Mutating a nanobody against Coenzyme PQQ synthesis protein D

Target, Coenzyme PQQ synthesis protein D from Sulfuracidifex: MDFNEMKERKPSKKGEFLDMAEDGQNFIIKLSDDKVFEVHPVAYYVWSLCDGNTSVETIVDKIEEEIKKEPEGSQSEITKDQLIEPVVTILNELEKASLIMF

Starting nanobody, numbered sequentially along the chain: QVQLVESGGGLAQAGGSLRLSCAASGRTISTYYMAWFRQPPGKEREFVAAGSGSDGSTYYADSVKGRFTISRDNAKNTVYLQMNSLKPEDTAVYYCAARREALVVSLTDYDYWGQGTQVTVSS

Predicted structure:
């Protein structure tokens, strides 16, 4: 699914936070006893925003806001448009894992 | 395509050690999540350990924590499972598995599998 297909959709997350990964910054999400995932911090944040009431376009906006809060974020030239493809990629990966529904 | 070949299995005494090797070909493992699974006699295949190629993070089943260590040597394109303090319940066919690195990685579902190596631990 590309951005034009998903931008107004309001994905709902599935699964539950289980733990932090050992020896890293990644998160562990459990969907079922035999479906457990290691998730990069950025992908975890995207998943956490998928509450069924937040559009994909708003998710991109929220990520842009978080980047600008960091000490170096205001000096960054990262635009909203540059965040679209990474966020779309994350959402498609999450959906493939059944960790969200569009 | 990734091909995986396990070796290093065999007979061990309880309390002993073995080191399994998983030689990969076709692609480098530096961008792959690598895992070990095992299938005890008469039981379903179960997760043992996994390791990331990108940040070095590792995950172990509770039954092997503190006894087993997953590691890799990218120059040899090989993944290892160091098995210490072996118990008879560690008797199983051990499988190496691989999947591509991603921002979301299943710890249980892998795309490529080896044919397995038998480990037998006697009391």
């Amino acid at each position: 699914m590309d951005f034009n297909e998903m931008k107004e959709r309001k994905p709902s997350k599935k699964g539950e936070f289980l733990d932090m990964a050992e020896d890293g910054q990644n998160f562990i999400i459990k969907l079922s006893d035999d479906k457990v995932f290691e998730v990069h911090p950025v992908a975890y944040y995207v998943w956490s925003l998928c509450d069924g009431n937040t559009s994909v376009e708003t998710i991109v906006d929220k990520i842009e806001e978080e980047i600008k809060k960091e000490p170096e974020g205001s000096q960054s030239e990262i635009t909203k448009d540059q965040l679209i493809e990474p966020v779309v990629t994350i959402l498609n990966e999450l959906e493939k894992a059944s960790l969200i529904m569009f | 395509q990734v091909q995986l070949v396990e070796s290093g299995g065999g007979l061990a005494q309880a309390g002993g050690s073995l080191r399994l090797s998983c030689a990969a070909s076709g692609r480098t493992i530096s961008t792959y999540y690598m895992a070990w699974f095992r299938q005890p006699p008469g039981k379903e295949r179960e997760f043992v350990a996994a390791g990331s190629g990108s940040d070095g993070s590792t995950y172990y089943a509770d039954s092997v924590k503190g006894r087993f260590t997953i590691s890799r040597d990218n120059a040899k394109n090989t993944v290892y499972l160091q098995m210490n303090s072996l118990k008879p319940e560690d008797t199983a066919v051990y499988y190496c598995a691989a999947r591509r690195e991603a921002l979301v990685v299943s710890l249980t579902d892998y795309d490529y599998w080896g044919q397995g190596t038998q480990v037998t631990v006697s009391s």

All structures and binding effects described here are computed, not measured.

Trial 1. Problem: If built, would the Y59D+V105I variant bind better than the baseline, here the starting nanobody? Solution: Probably not; it is predicted to fall short. In the baseline, binder Y59 in CDR2 rests against target I28, and binder V105 in CDR3 shares a backbone hydrogen bond with target E38. The variant cannot be placed reliably. Trading a ring for a charge beside hydrophobic I28 may hurt, but neither mutation is tested alone.

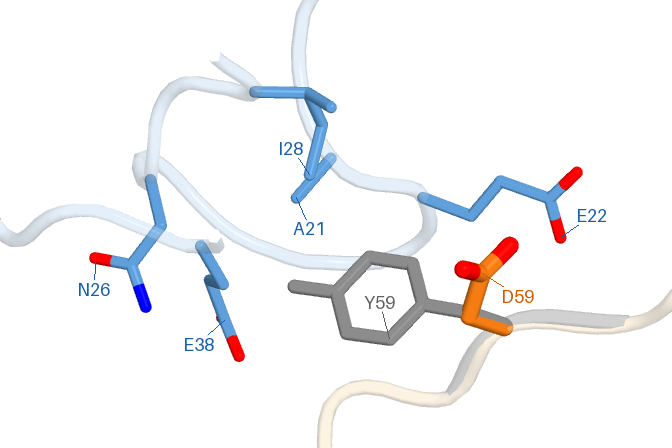
Y59D overlaid on the earlier pose, with the old side chain gray, the new one orange, and target residues including E22, I28 and E38 blue. Only one of the repeated predictions is pictured each time, with dashes for its possible hydrogen bonds; the text follows the consensus of the predictions, so the two can differ.

Trial 2. Problem: What is the expected effect of V105P? Solution: It is expected to diminish binding greatly. No dependable pose emerges. Proline lacks an amide hydrogen and restricts the chain, so it probably disrupts the backbone pairing with target E38.

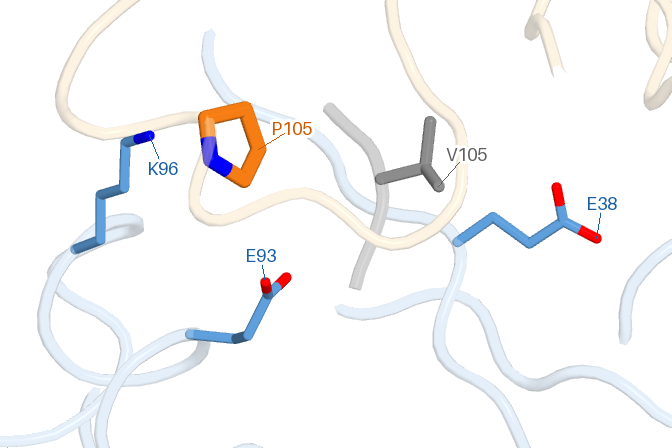
V105P overlaid on the earlier pose, with target E38, E93 and K96.

Trial 3. Problem: Is S57T neutral for binding? Solution: No, it is predicted to be detrimental. Binder S57 hydrogen-bonds to target E38, whereas the variant's placement is uncertain. Threonine keeps the hydroxyl, so its added methyl may be hard to accommodate.

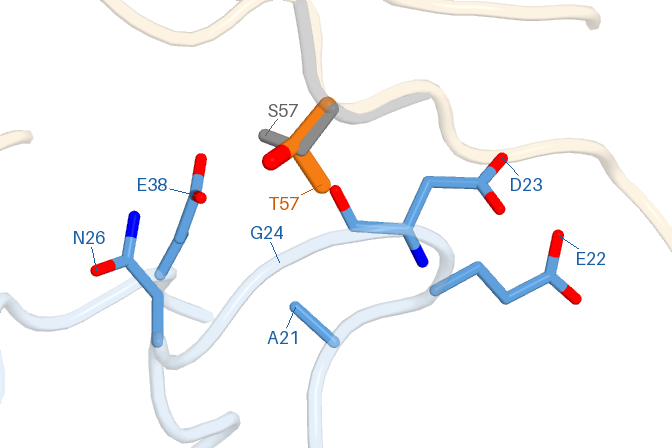
S57T overlaid on the earlier pose, near target G24, N26 and E38.

Trial 4. Problem: Would a T108S variant beat the baseline? Solution: Most likely, yes; predicted binding improves, and it becomes the baseline. Serine keeps the hydrogen bond to the backbone of target D34 but gives up threonine's packing there, and binder L107 loses contact with target E38. These losses do not explain the gain.

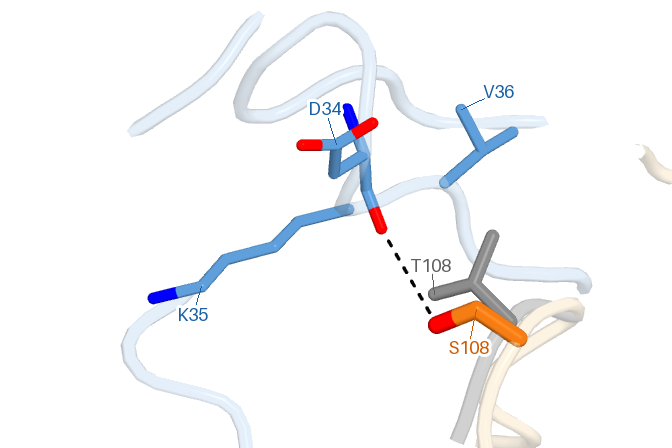
T108S with target D34, K35 and V36.

Trial 5. Problem: How is T58I+L103R expected to affect binding? Solution: It is expected to weaken it. Binder R103 keeps leucine's contacts with target H40 and I90, adding a salt bridge and a hydrogen bond to target E93. Binder I58 retains backbone pairing with target E22 but, lacking a hydroxyl, loses a second bond to E22 and one to D23. That loss may outweigh the new bridge, though either mutation could be responsible.

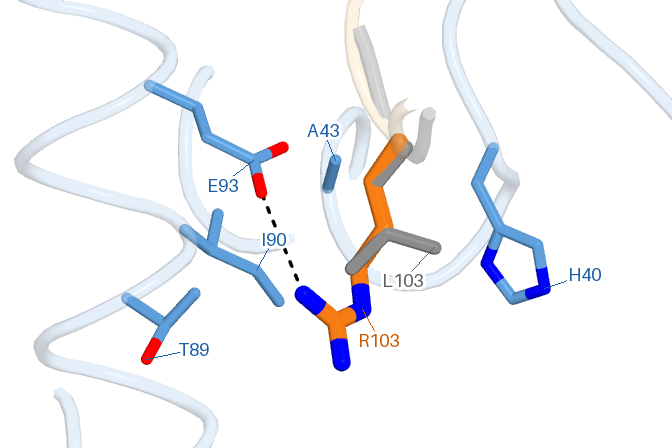
L103R near target H40, I90 and E93.

Trial 6. Problem: Is Y33K+V104Y a neutral change? Solution: No, it is modelled as highly detrimental. In CDR1, binder K33 replaces tyrosine's hydrogen bond and packing at target E38 with a salt bridge. Binder V104 nestles against target V39, E93 and L94, whereas Y104 lies against H40, A43, T89, I90 and E93. The pose shifts, and binder L107 loses its backbone bond to target V36. Tyrosine may be too large for the valine site, although its effect is not isolated.

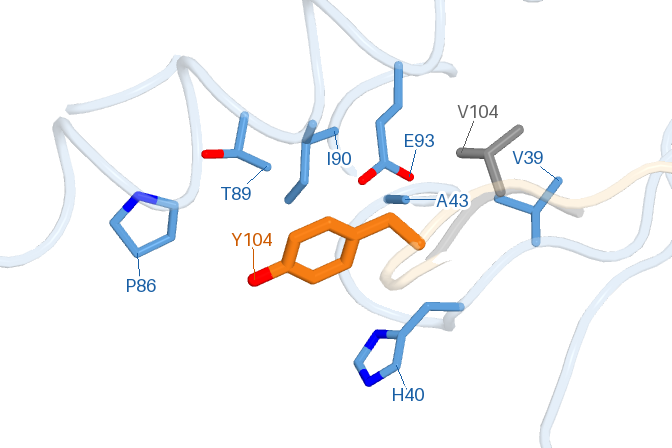
V104Y near target V39, H40, I90 and E93.

Trial 7. Problem: Would D55G+A102S outperform the baseline? Solution: Probably not; its computed binding is weaker. Glycine removes the hydrogen bond from binder D55 to target N26. Binder S102 only grazes target E93, where alanine has no lasting contact, and this seems too little to compensate.

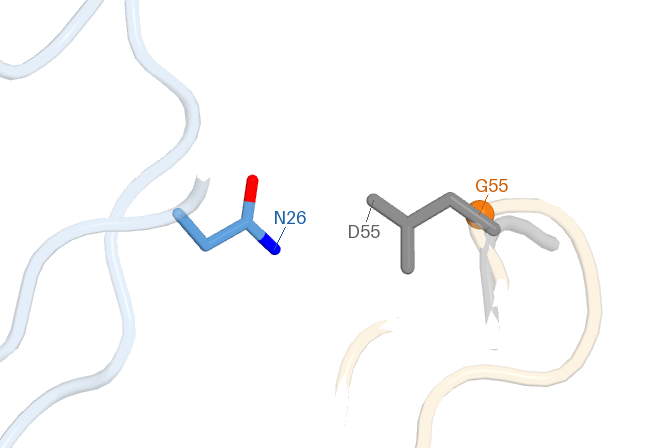
D55G with target N26.

Trial 8. Problem: What should G56R do to binding? Solution: It is expected to diminish it. Binder G56 lightly touches target E22 and D23, while arginine merely brushes D23 and forms no salt bridge. The contacts leave the decline unexplained, but a positive charge near this acidic loop is apparently not enough.

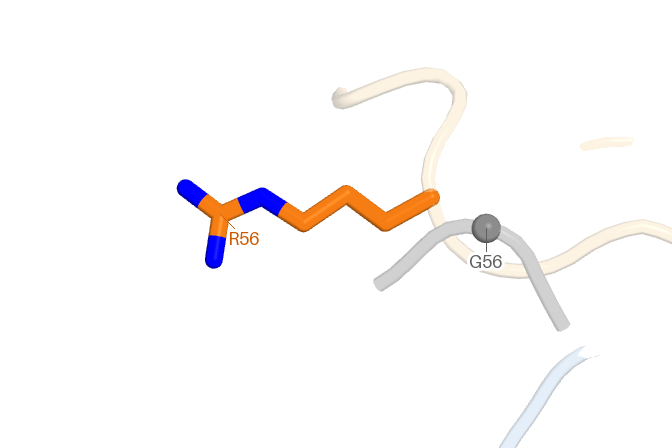
G56R, with no target residue close enough to be drawn.

Trial 9. Problem: Does S57T+S106K leave binding unchanged? Solution: No, it is predicted to be very harmful. In the baseline, binder S57 bonds to target E38 and binder S106 sits against target F37; the variant has no trustworthy pose. S57T is already unfavorable in trial 3, and a long, charged lysine beside the aromatic ring may add to the cost.

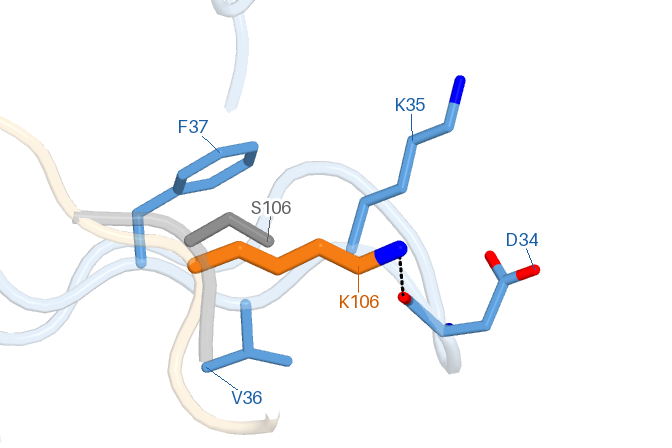
S106K with target D34, K35, V36 and F37.

Trial 10. Problem: If made, would D55Y+Y59E surpass the baseline? Solution: Probably not; it is predicted to fall far short. The mutations replace the binder's partners for target N26 and I28, and the complex cannot be modelled with confidence. Both acidic replacements of binder Y59 accompany losses, suggesting that I28 and the acidic loop nearby suit an uncharged ring, but both come with a second mutation.

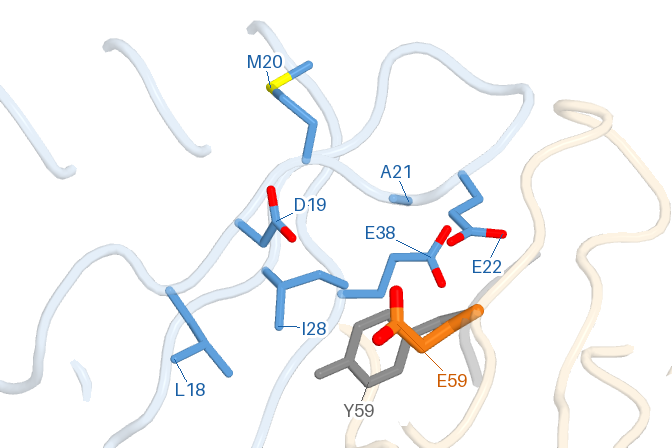
Y59E near target D19, E22, I28 and E38.

Trial 11. Problem: What effect is expected from L107H+S108T? Solution: Binding is expected to drop sharply. Binder L107 pairs with the backbone of target V36 and leans on V36 and F37; the variant finds no reliable placement. Polar histidine may suit this hydrophobic patch poorly, and S108T reverses the favorable mutation of trial 4.

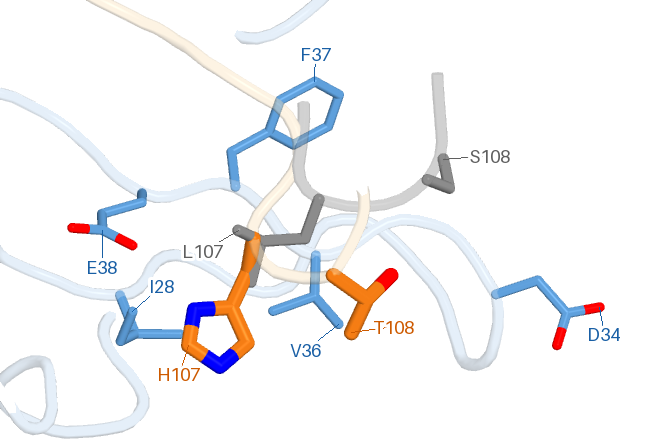
L107H+S108T near target D34, V36 and F37.

Trial 12. Problem: Is D55S neutral as far as binding goes? Solution: No, it is computed to be detrimental. Serine only skims target D23 and N26, losing aspartate's hydrogen bond to N26, and binder L103 loses its packing against target I90. The shorter side chain may lack the reach needed here.

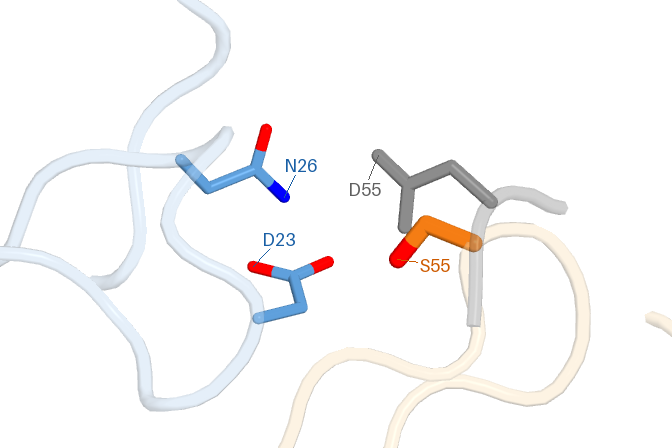
D55S with target D23 and N26.

Trial 13. Problem: Would S108F bind better than the baseline? Solution: Probably not; they are predicted to be about even, so S108 stays. Phenylalanine exchanges the hydrogen bond to target D34 for packing against D34 and V36, while binder V104 gains contact with target F37. The exchange appears balanced, so small size alone cannot explain serine's advantage over threonine.

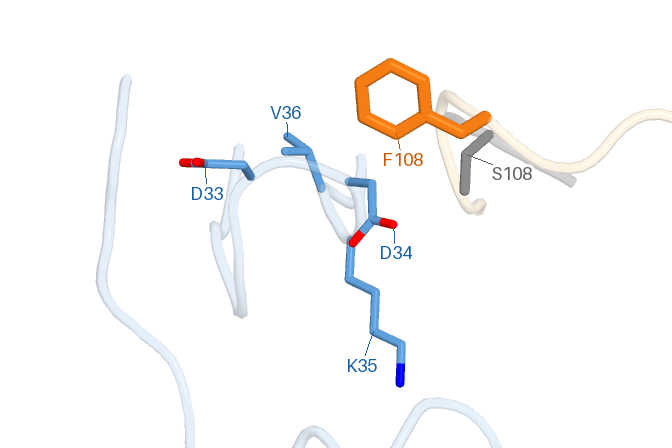
S108F with target D33, D34, K35 and V36.

Trial 14. Problem: How should D55G+S108T affect binding? Solution: It is expected to reduce it. Binder G55 loses the bond to target N26, while T108 keeps its bond to target D34 and adds packing. The links from binder T58 to target D23 and binder K65 to target D19 also disappear. Given trials 4 and 12, both mutations plausibly contribute.

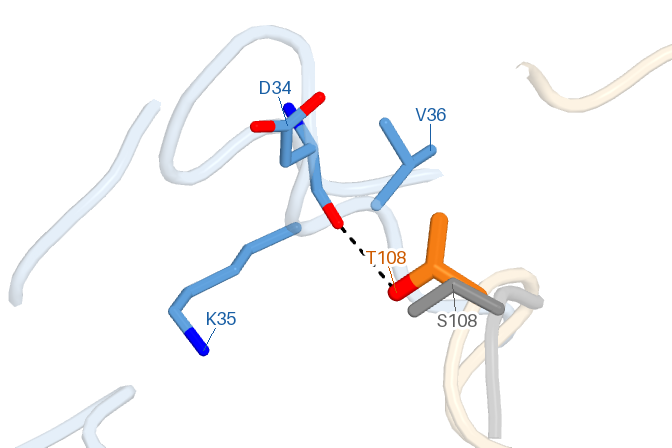
S108T with target D34, K35 and V36.

Trial 15. Problem: Is G56N+S57G a neutral change? Solution: Yes, it is predicted to be roughly neutral, and the baseline stays. Both new residues only brush the target loop around E22 and D23. Hydrogen bonds from binder positions 55, 57 and 58 to target N26, E38 and D23, respectively, vanish. The contacts do not show what compensates, but none of these bonds seems indispensable.

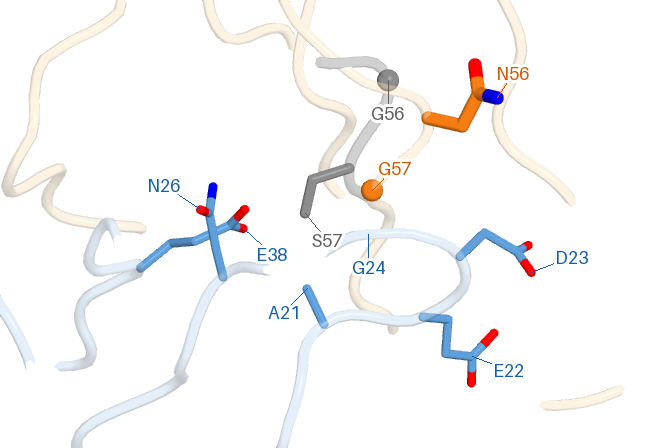
G56N+S57G near target E22, D23, G24 and E38.

Trial 16. Problem: Would T58R+A102S outdo the baseline? Solution: Most likely, yes; modelled binding improves, and both mutations are carried forward. Binder R58 keeps the backbone pairing with target E22 and trades threonine's other hydrogen bonds for packing and a salt bridge with target D23. Binder S102 grazes target E93, while binder D55 and S57 lose their hydrogen bonds. Arginine reaching the acidic loop is a plausible cause, although it is not tested alone.

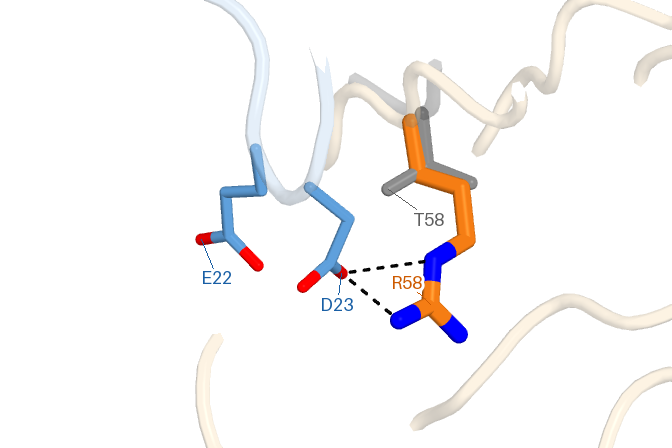
T58R with target E22 and D23.

Trial 17. Problem: What is the expected effect of L103I+L107V? Solution: It is expected to enhance binding, and this variant becomes the baseline. Binder I103 keeps the contacts with target H40 and I90, while V107 keeps those with target V36 and F37. Binder V107 and V105 both gain packing against target E38, and binder D55 and S57 regain their hydrogen bonds. Beta-branched side chains favor extended backbones and may steady CDR3 along the target strand, but the credit cannot be divided.

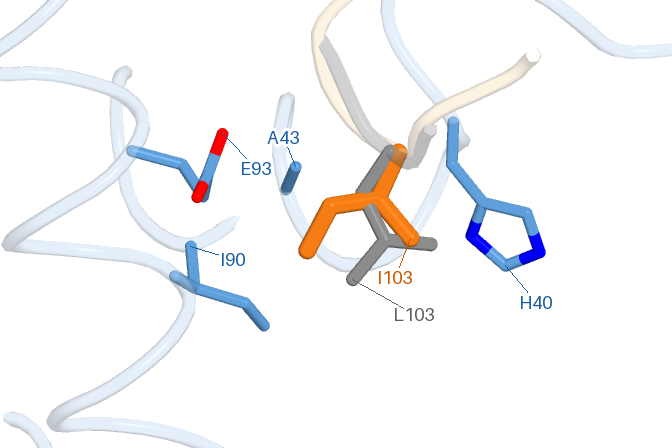
L103I with target H40, A43, I90 and E93.

Trial 18. Problem: Is D55N+I103L neutral for binding? Solution: Yes, the prediction is about the same, so neither mutation is kept. Binder N55 preserves the bond to target N26 while removing a negative charge near target E38. Binder L103 keeps isoleucine's contacts and adds a hydrogen bond from its backbone to target E93. Binder S57 switches from target E38 to the backbone of Q25 and N26, and binder S108 loses a bond to target V36. Gains and losses may cancel.

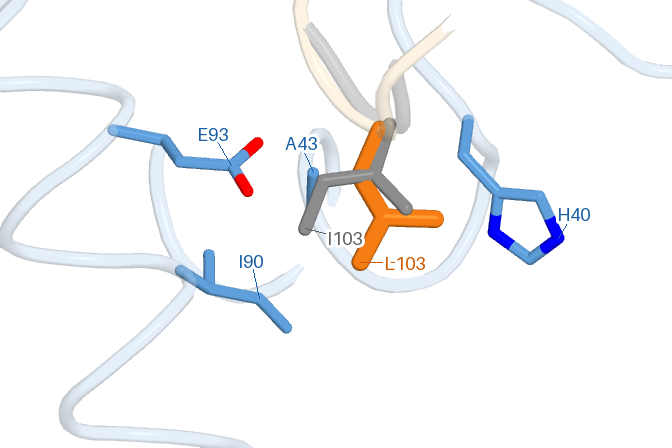
I103L with target H40, A43, I90 and E93.

The best design overall comes from trial 17. It carries T58R+A102S+L103I+L107V+T108S, has a confidently modelled interface, and is predicted to bind far better than the starting nanobody.

Final sequence: QVQLVESGGGLAQAGGSLRLSCAASGRTISTYYMAWFRQPPGKEREFVAAGSGSDGSRYYADSVKGRFTISRDNAKNTVYLQMNSLKPEDTAVYYCAARRESIVVSVSDYDYWGQGTQVTVSS

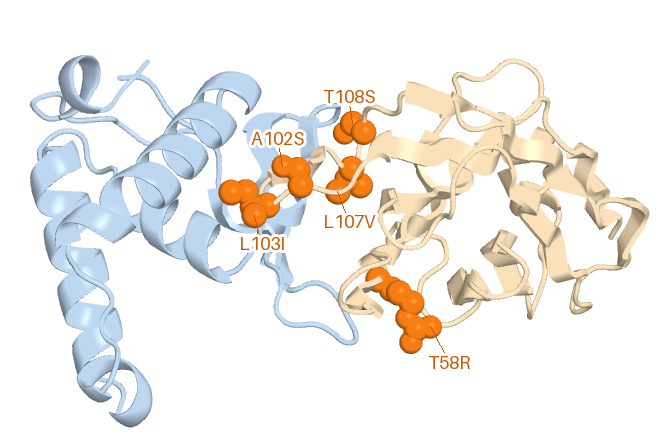
The final complex, with the target pale blue, the binder pale orange, and side chains that differ from the start as orange spheres.

The predictions favor a binder whose CDR3 runs along the target strand, with positions 103, 105 and 107 making backbone bonds to target H40, E38 and V36. Compact hydrophobic side chains suit this stretch: binder I103 against target H40 and I90, V104 against target V39 and L94, V105 against target E38, and V107 against target V36 and F37. Serine suits binder positions 106 and 108, with phenylalanine tolerated at 108.

Outside CDR3, they favor tyrosines at binder positions 33 and 59, against target E38 and I28, and aspartate or perhaps asparagine at 55, within reach of target N26. Arginine at binder position 58 suits target E22 and D23, although the final model shows backbone pairing and packing there without the salt bridge.

They disfavor proline at binder position 105, threonine at 57 or 108, arginine at 56 and serine at 55. Less certainly, because the evidence comes from paired mutations, they also disfavor glycine or tyrosine at 55, acids at 59, a large ring at 104, lysine at 106 and histidine at 107.